# Editing a minibinder against a putative pterin-4-alpha-carbinolamine dehydratase

The target was a putative pterin-4-alpha-carbinolamine dehydratase from Alcaligenaceae.

Target sequence: MKNRLPMSSAHIDEQIHVLPIWARHDNALVRDYEFRDYPQTIAFVNAVAGVANQEDHHPELLVNYGKVRVSYTTHAIGGISINDFICAAKIDALYES

Starting binder sequence: SSVKVLAIIILAAVGYLEEHVEDPKKMSKEEKKEIVIDAFPDIFDDLKEDEIEIVFEIIDEILSSGDTSGAPEIAIKRLKKQ

Predicted complex (target, then binder):
Amino acid sequence: MKNRLPMSSAHIDEQIHVLPIWARHDNALVRDYEFRDYPQTIAFVNAVAGVANQEDHHPELLVNYGKVRVSYTTHAIGGISINDFICAAKIDALYES
Amino acid sequence: SSVKVLAIIILAAVGYLEEHVEDPKKMSKEEKKEIVIDAFPDIFDDLKEDEIEIVFEIIDEILSSGDTSGAPEIAIKRLKKQ
Repeated sequence: MKNRLPMSSAHIDEQIHVLPIWARHDNALVRDYEFRDYPQTIAFVNAVAGVANQEDHHPELLVNYGKVRVSYTTHAIGGISINDFICAAKIDALYES
Repeated sequence: SSVKVLAIIILAAVGYLEEHVEDPKKMSKEEKKEIVIDAFPDIFDDLKEDEIEIVFEIIDEILSSGDTSGAPEIAIKRLKKQ
């Protein structure tokens, strides 16, 4: 994945305006998604898994009843890369479609 | 690709050009394409030809404005008109 270069804090702050519900938390992009019930929650988790496998870039998921926290970071560089932003945008597209 | 995905690509390209090229607004469109696509090949391999054209039109608009502080808003607004 050639897009693994670390981003400066200034570049992260600029790009996060494109993803206004996501937040920078430590070295990760984080968003909470909410659902009416557990079947809808798990359907979203499976859709996220599809995106992660297609991109070969996998998030951390915290799954509760009616809530999924998605966290994207690039461990190889110890920070946020453009690939984290691309994946976050693709996850948003799942939820917003 | 979604508006958000394309906007992220546009902003990454502008940032890369500004960081690695002395005066990117003086470059031809083809020169900008060569440099940017070589820097992010996996991203551009996933884009359709018409998406690539739109992305570089907006990159040119942002660079020509001389003020990149409004770049996220310019990118989003232009993409939604497509």

All structures and binding outcomes described here were computed rather than measured.

## I8W

The first design put tryptophan in place of Ile8, in the binder's first helix. The isoleucine lay against target Gln15, Val18, Leu19, Ile82 and Phe85, with a backbone hydrogen bond to Gln15. With I8W, the binder was predicted to bind far more loosely than the starting sequence, which remained the baseline, the best design so far. No reliable pose emerged, suggesting that the indole was too large for this site.

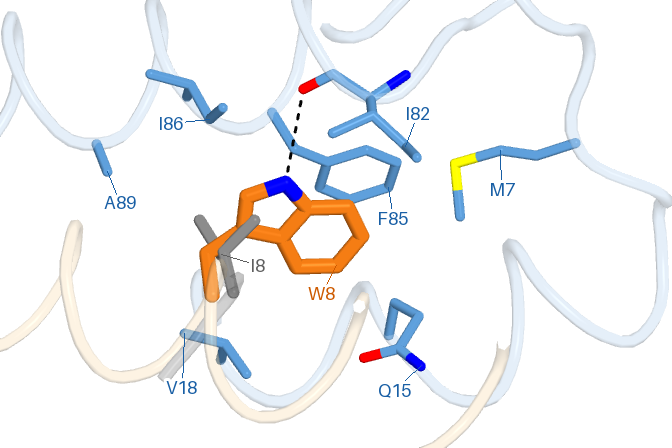
I8W near target Gln15, Val18, Ile82 and Phe85, with the old side chain gray, the new one orange and target residues blue. Here and below, any dashes link polar atoms that lie close in one sampled model; the text follows the consensus of the predictions, so the two can differ.

## I8Y

Tyrosine next replaced the same closely surrounded isoleucine. I8Y was a large predicted loss for binding and was discarded. Again the binder could not be placed with confidence, consistent with too little room for an aromatic ring.

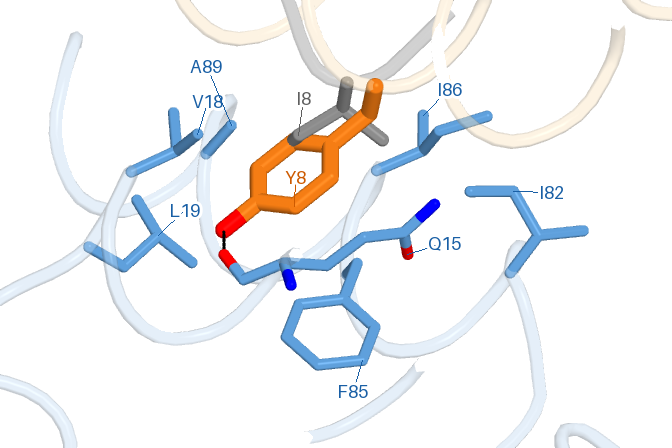
I8Y near target Gln15, Val18, Leu19, Ile82 and Phe85.

## L11M

Binder Leu11, which rested on target Gln15 from the first helix, became methionine. The modelled interaction lost strength against the baseline, so leucine stayed. Met11 only grazed target Glu14 and Gln15, and binder Pro72 lost its contact with Glu14. The longer, flexible chain may have settled poorly here.

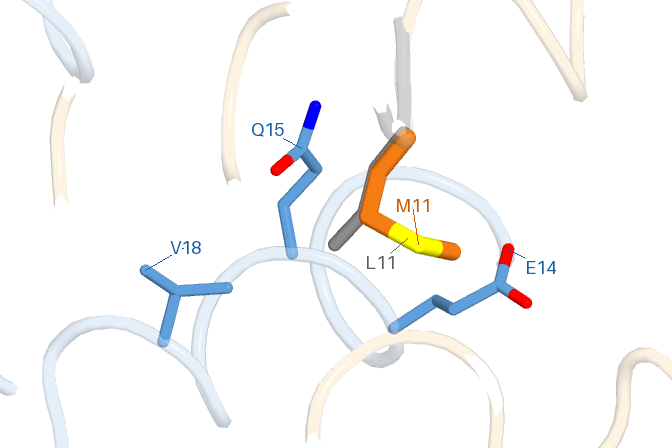
L11M beside target Glu14, Gln15 and Val18.

## F40L

Leucine replaced Phe40, a binder loop residue touching target Asn3 and Ile82. The binder was predicted to bind much as before, and the baseline stood. Leu40 merely brushed target Leu5, and binder Ile43 left target Ile82. A new salt bridge from binder Asp46 to target Lys90 may have offset the lost packing.

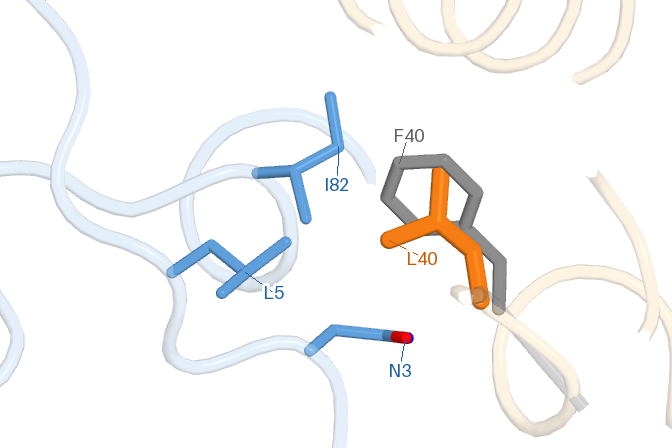
F40L beside target Asn3, Leu5 and Ile82.

## L11Q/P72R

This design changed binder Leu11, on target Gln15, to glutamine, and fourth-helix Pro72, on target Glu14 and His17, to arginine. The pair was a predicted loss for binding and was dropped. Gln11 hydrogen-bonded to Gln15, and Arg72 lay along target His17 and Val18. However, binder Lys4 and Ala7 parted from target Leu19 and Val18, respectively. Neither edit's share could be isolated.

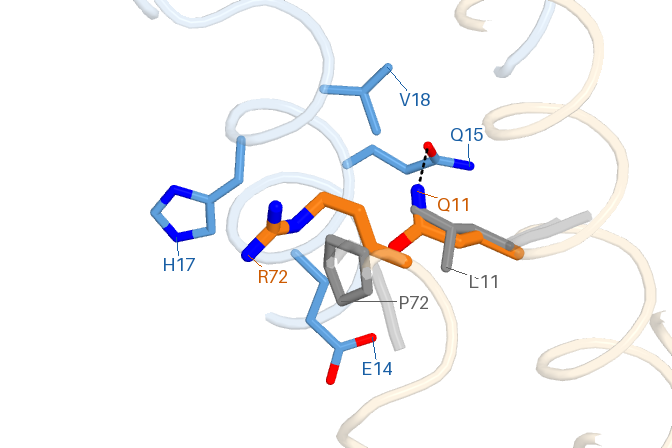
L11Q/P72R with target Glu14, Gln15, His17 and Val18.

## L11E/A39P

Glutamate replaced binder Leu11 beside target Gln15, while proline replaced second-helix Ala39, which skimmed target Asn3. The computed interaction was much weaker than the baseline's, and neither edit was kept. Glu11 hydrogen-bonded to Gln15 but sat near the acidic target Glu14. Pro39 made only marginal contacts, and binder Val5 left target Ala89. Charge repulsion, helix distortion by proline, or both could have been responsible.

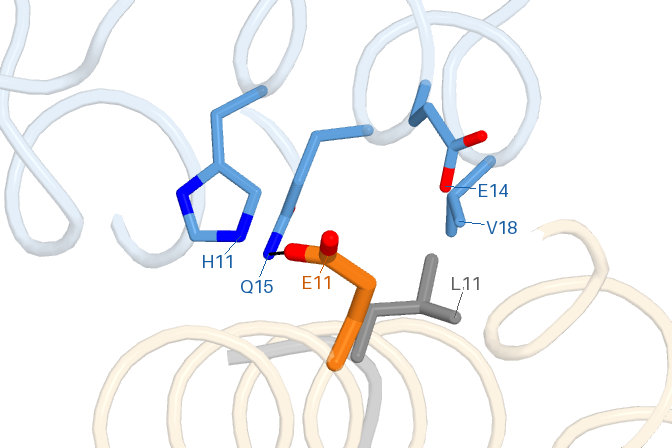
L11E with target His11, Glu14, Gln15 and Val18.

## V5W

Binder Val5, seated on target Ala89 from the first helix, became tryptophan. The binder was then expected to bind far more loosely, so valine stayed. Trp5 leaned on target Lys90 instead, probably because it could not fit the space over Ala89.

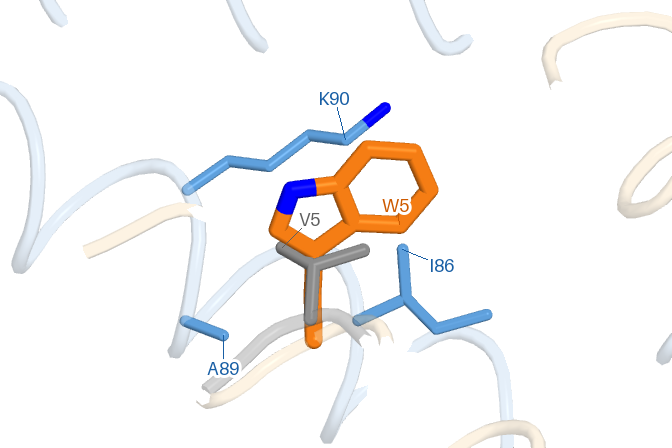
V5W near target Ile86, Ala89 and Lys90.

## L11G

Glycine at binder position 11 removed the side chain that touched target Gln15. L11G was predicted to be roughly binding-neutral and was not adopted. Gly11 scarcely reached Gln15, and binder Lys4 and Ala7 lost some packing. Meanwhile, binder Gly70 gained a backbone hydrogen bond to target Glu14, and binder Pro72 and Glu73 met target Gln15 and His17, respectively. The leucine appeared dispensable, perhaps because its removal let these residues approach.

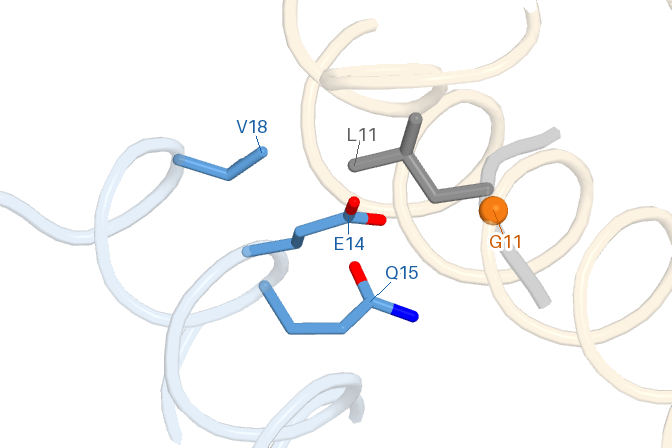
L11G beside target Glu14, Gln15 and Val18.

## S2W/P41Y

Two binder loop residues became aromatic: Ser2, which brushed target Ala89 and Ala93, and Pro41, which had no lasting target contact. The predicted interaction lost strength, leaving the baseline in place. Trp2 reached target Lys90, whereas Tyr41 found no steady partner. Binder Tyr16 and Glu19 gained contacts, but these may not have repaid the hydrophobic packing lost by binder Ala7 and Ile43.

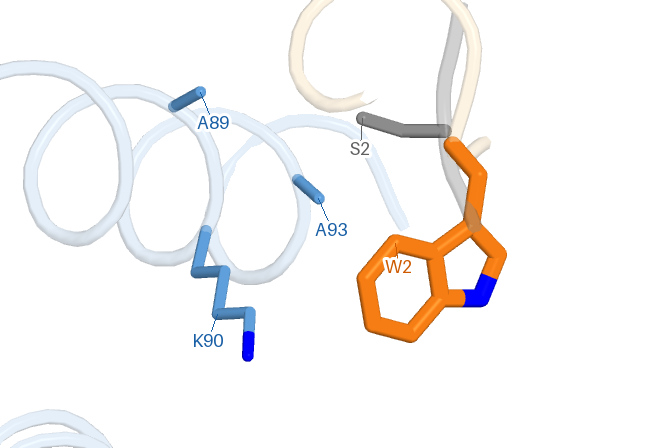
S2W near target Ala89, Lys90 and Ala93.

## S2L/I43S

Leucine replaced the binder's lightly engaged Ser2, and serine replaced loop residue Ile43, which lay against target Asn3 and Ile82. With both edits, the binder was predicted to bind far more loosely, and the design was set aside. Leu2 made no stable contact, while Ser43 hydrogen-bonded to Asn3. Losing the loop's hydrophobic side chain was a plausible cause, though I43S was not tried alone.

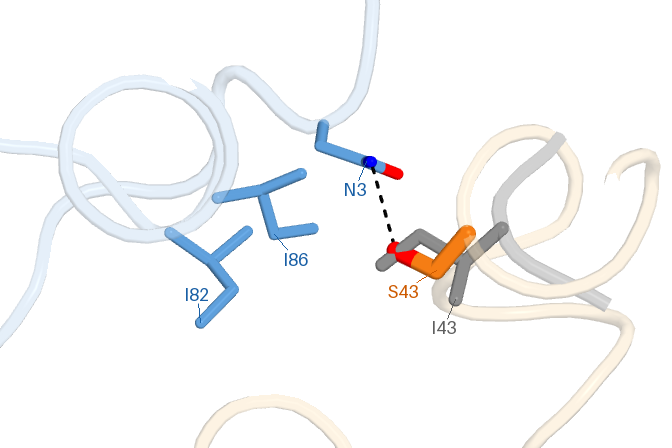
I43S near target Asn3, Ile82 and Ile86.

## D42E

Binder loop residue Asp42, in slight contact with target Met1, Lys2 and Asn3, was lengthened to glutamate. D42E was about neutral for computed binding and was not retained. Glu42 rested on Met1, and binder Leu11 reached target Glu14. Keeping the same charge beside a probably mobile chain end may explain the similar outcome.

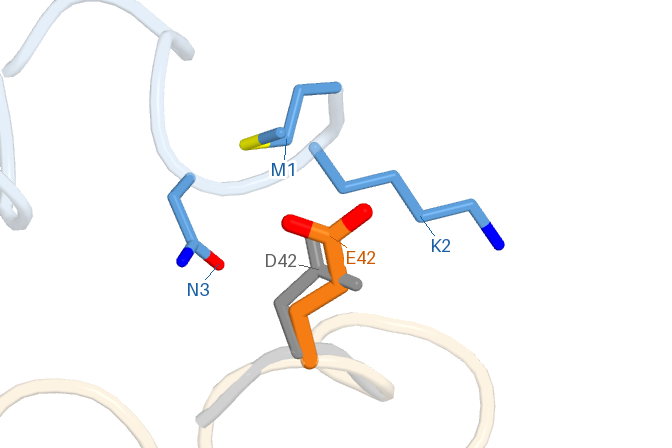
D42E beside target Met1, Lys2 and Asn3.

## F40Y/I76K

Tyrosine replaced binder Phe40, on target Asn3 and Ile82, and lysine replaced fourth-helix Ile76, which grazed target Val18. The modelled interaction gained strength, and this design became the baseline. Tyr40 kept both partners and added target Leu5, while Lys76 only brushed target His17. Binder Asp46 formed a salt bridge with target Lys90, although binder Ile43 lost its packing. The ring's wider contact may have helped, but the credit belonged to the pair.

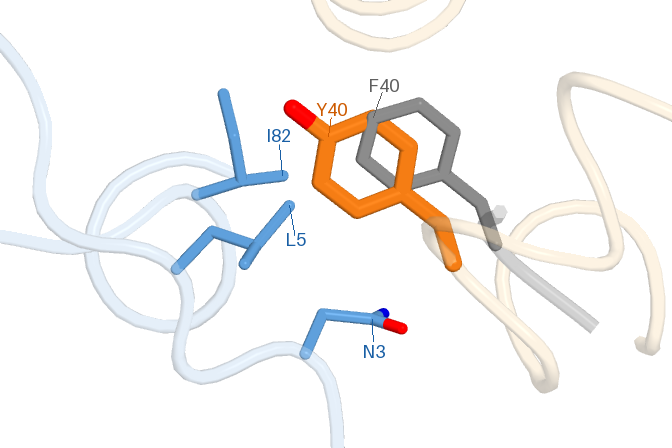
F40Y beside target Asn3, Leu5 and Ile82.

## E19H/Y40Q

Binder Glu19, a first-helix residue just reaching target His11, became histidine, and Tyr40, on target Asn3, Leu5 and Ile82, became glutamine. The resulting binder was predicted to bind far more loosely and was discarded. His19 had no steady partner, Gln40 only skimmed Asn3, and binder Ile8 left target Ile86. Since leucine had been tolerated at position 40, lost hydrophobic surface was a likelier cause than lost aromaticity, though E19H may have contributed.

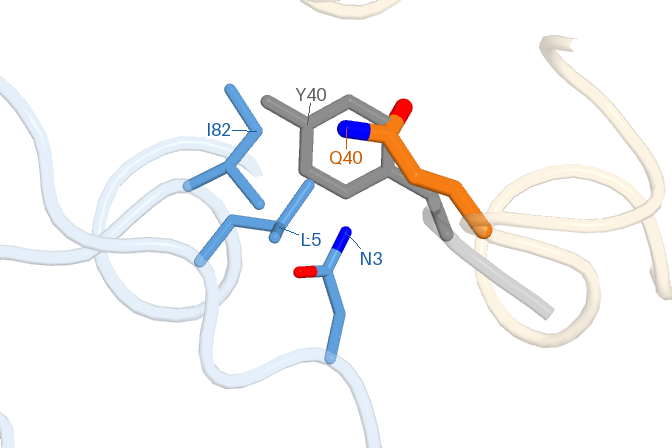
Y40Q beside target Asn3, Leu5 and Ile82.

## I43N/P72R

Asparagine replaced binder Ile43, now only brushing target Asn3 and Ile86, and arginine replaced Pro72, on target Glu14. I43N/P72R was a large predicted loss for binding and was dropped. Yet Asn43 hydrogen-bonded to target Asn83, and Arg72 formed a salt bridge with Glu14 while touching target His17 and Val18. These added contacts did not explain the result.

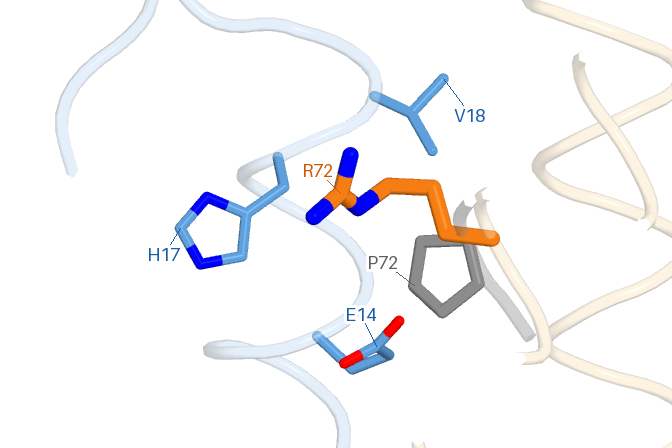
P72R with target Glu14, His17 and Val18.

## I8V

Binder Ile8, by now touching target Gln15, Val18, Leu19, Ile82, Phe85 and Ile86, was shortened to valine. The predicted interaction grew stronger, and I8V joined the baseline. Val8 retained the backbone hydrogen bond to Gln15 and contact with Gln15, Phe85 and Ile86. Binder Lys4, Val5 and Leu11 gained packing against target Asp92, Lys90 and Glu14, respectively. A smaller side chain probably let the helix seat better, in keeping with the aromatic edits here.

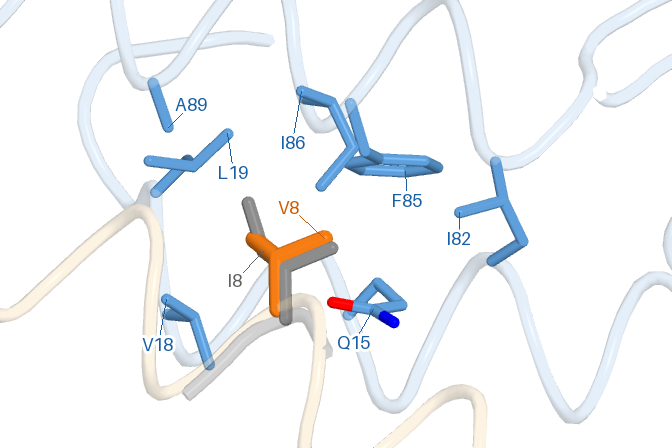
I8V among target Gln15, Val18, Leu19, Ile82, Phe85 and Ile86.

## K4M

Methionine replaced Lys4 in the binder's first helix. The lysine touched target Leu19 and formed salt bridges with target Asp92 and Glu96, despite lying near target Arg31. With K4M, the binder was expected to bind more loosely, so lysine stayed. Met4 still lay against Leu19 and Asp92, pointing to the missing salt bridges as the likely cost.

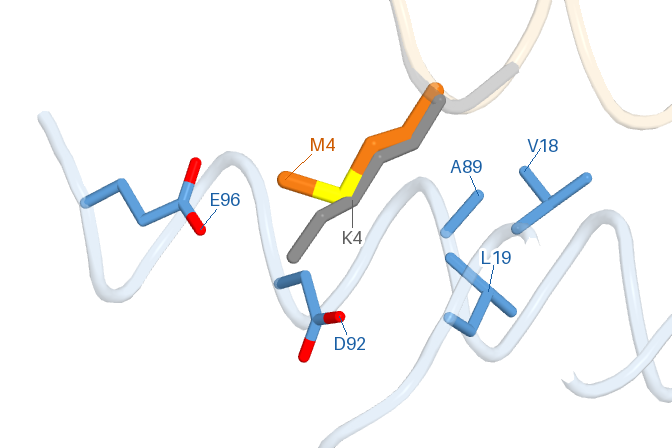
K4M near target Leu19, Asp92 and Glu96.

## I43V

Binder Ile43, which only grazed target Met1 and Asn3 in this baseline, became valine. I43V was a predicted loss for binding and was not kept. Val43 reached target Ile86 and binder Val8 reached target Ile82, but binder Lys4 lost packing against target Asp92, and binder Leu11 and Pro72 left target Glu14. Isoleucine may have helped position the binder despite making little direct contact.

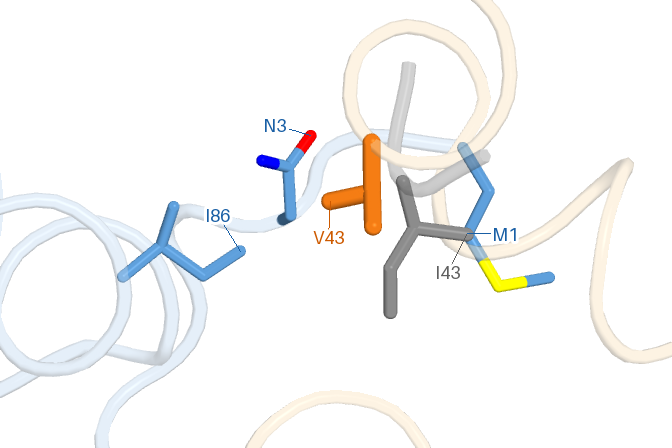
I43V near target Met1, Asn3 and Ile86.

## The design carrying I8V/F40Y/I76K

The best design overall was I8V/F40Y/I76K, which had a confidently modelled interface and was predicted to bind more tightly than the starting binder.

Final binder sequence: SSVKVLAVIILAAVGYLEEHVEDPKKMSKEEKKEIVIDAYPDIFDDLKEDEIEIVFEIIDEILSSGDTSGAPEIAKKRLKKQ

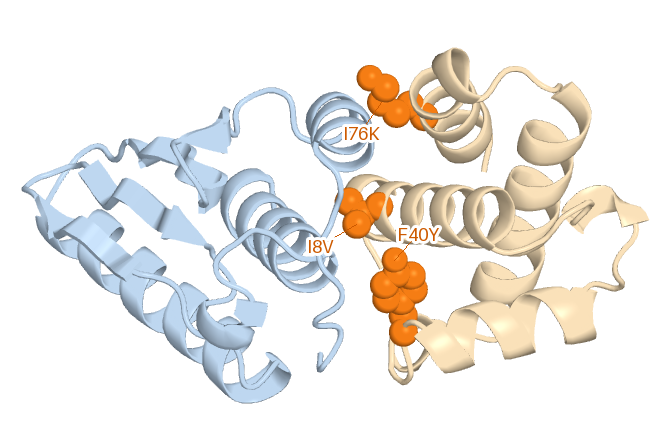
The final complex, with the target pale blue, the binder pale orange and the side chains changed by I8V/F40Y/I76K as orange spheres.

## What the target wanted from a binder

The predictions favored an interface built on the binder's first helix, with compact hydrophobic residues at its center: Val5 against target Ala89 and Lys90, and Val8 against target Gln15, Phe85 and Ile86. Position 4 was better served by a positive charge facing target Asp92 and Glu96 than by packing alone. Position 11 accepted leucine or glycine, while methionine fared worse.

In the binder's loop, the predictions favored isoleucine at 43 and a largely hydrophobic residue at 40. The preferred choice was tyrosine, spanning target Asn3, Leu5 and Ile82, although it was tried only together with Lys76, which hydrogen-bonded to the backbone of target His17 in the final model.

The clearest things to avoid were bulky aromatics at binder positions 5 and 8. Paired edits also cautioned, less conclusively, against glutamate or glutamine at 11, glutamine at 40, small polar residues at 43, arginine at 72 and large hydrophobic residues at 2. Several of those designs added hydrogen bonds or a salt bridge and still lost predicted affinity, suggesting that overall fit mattered more than extra polar contacts.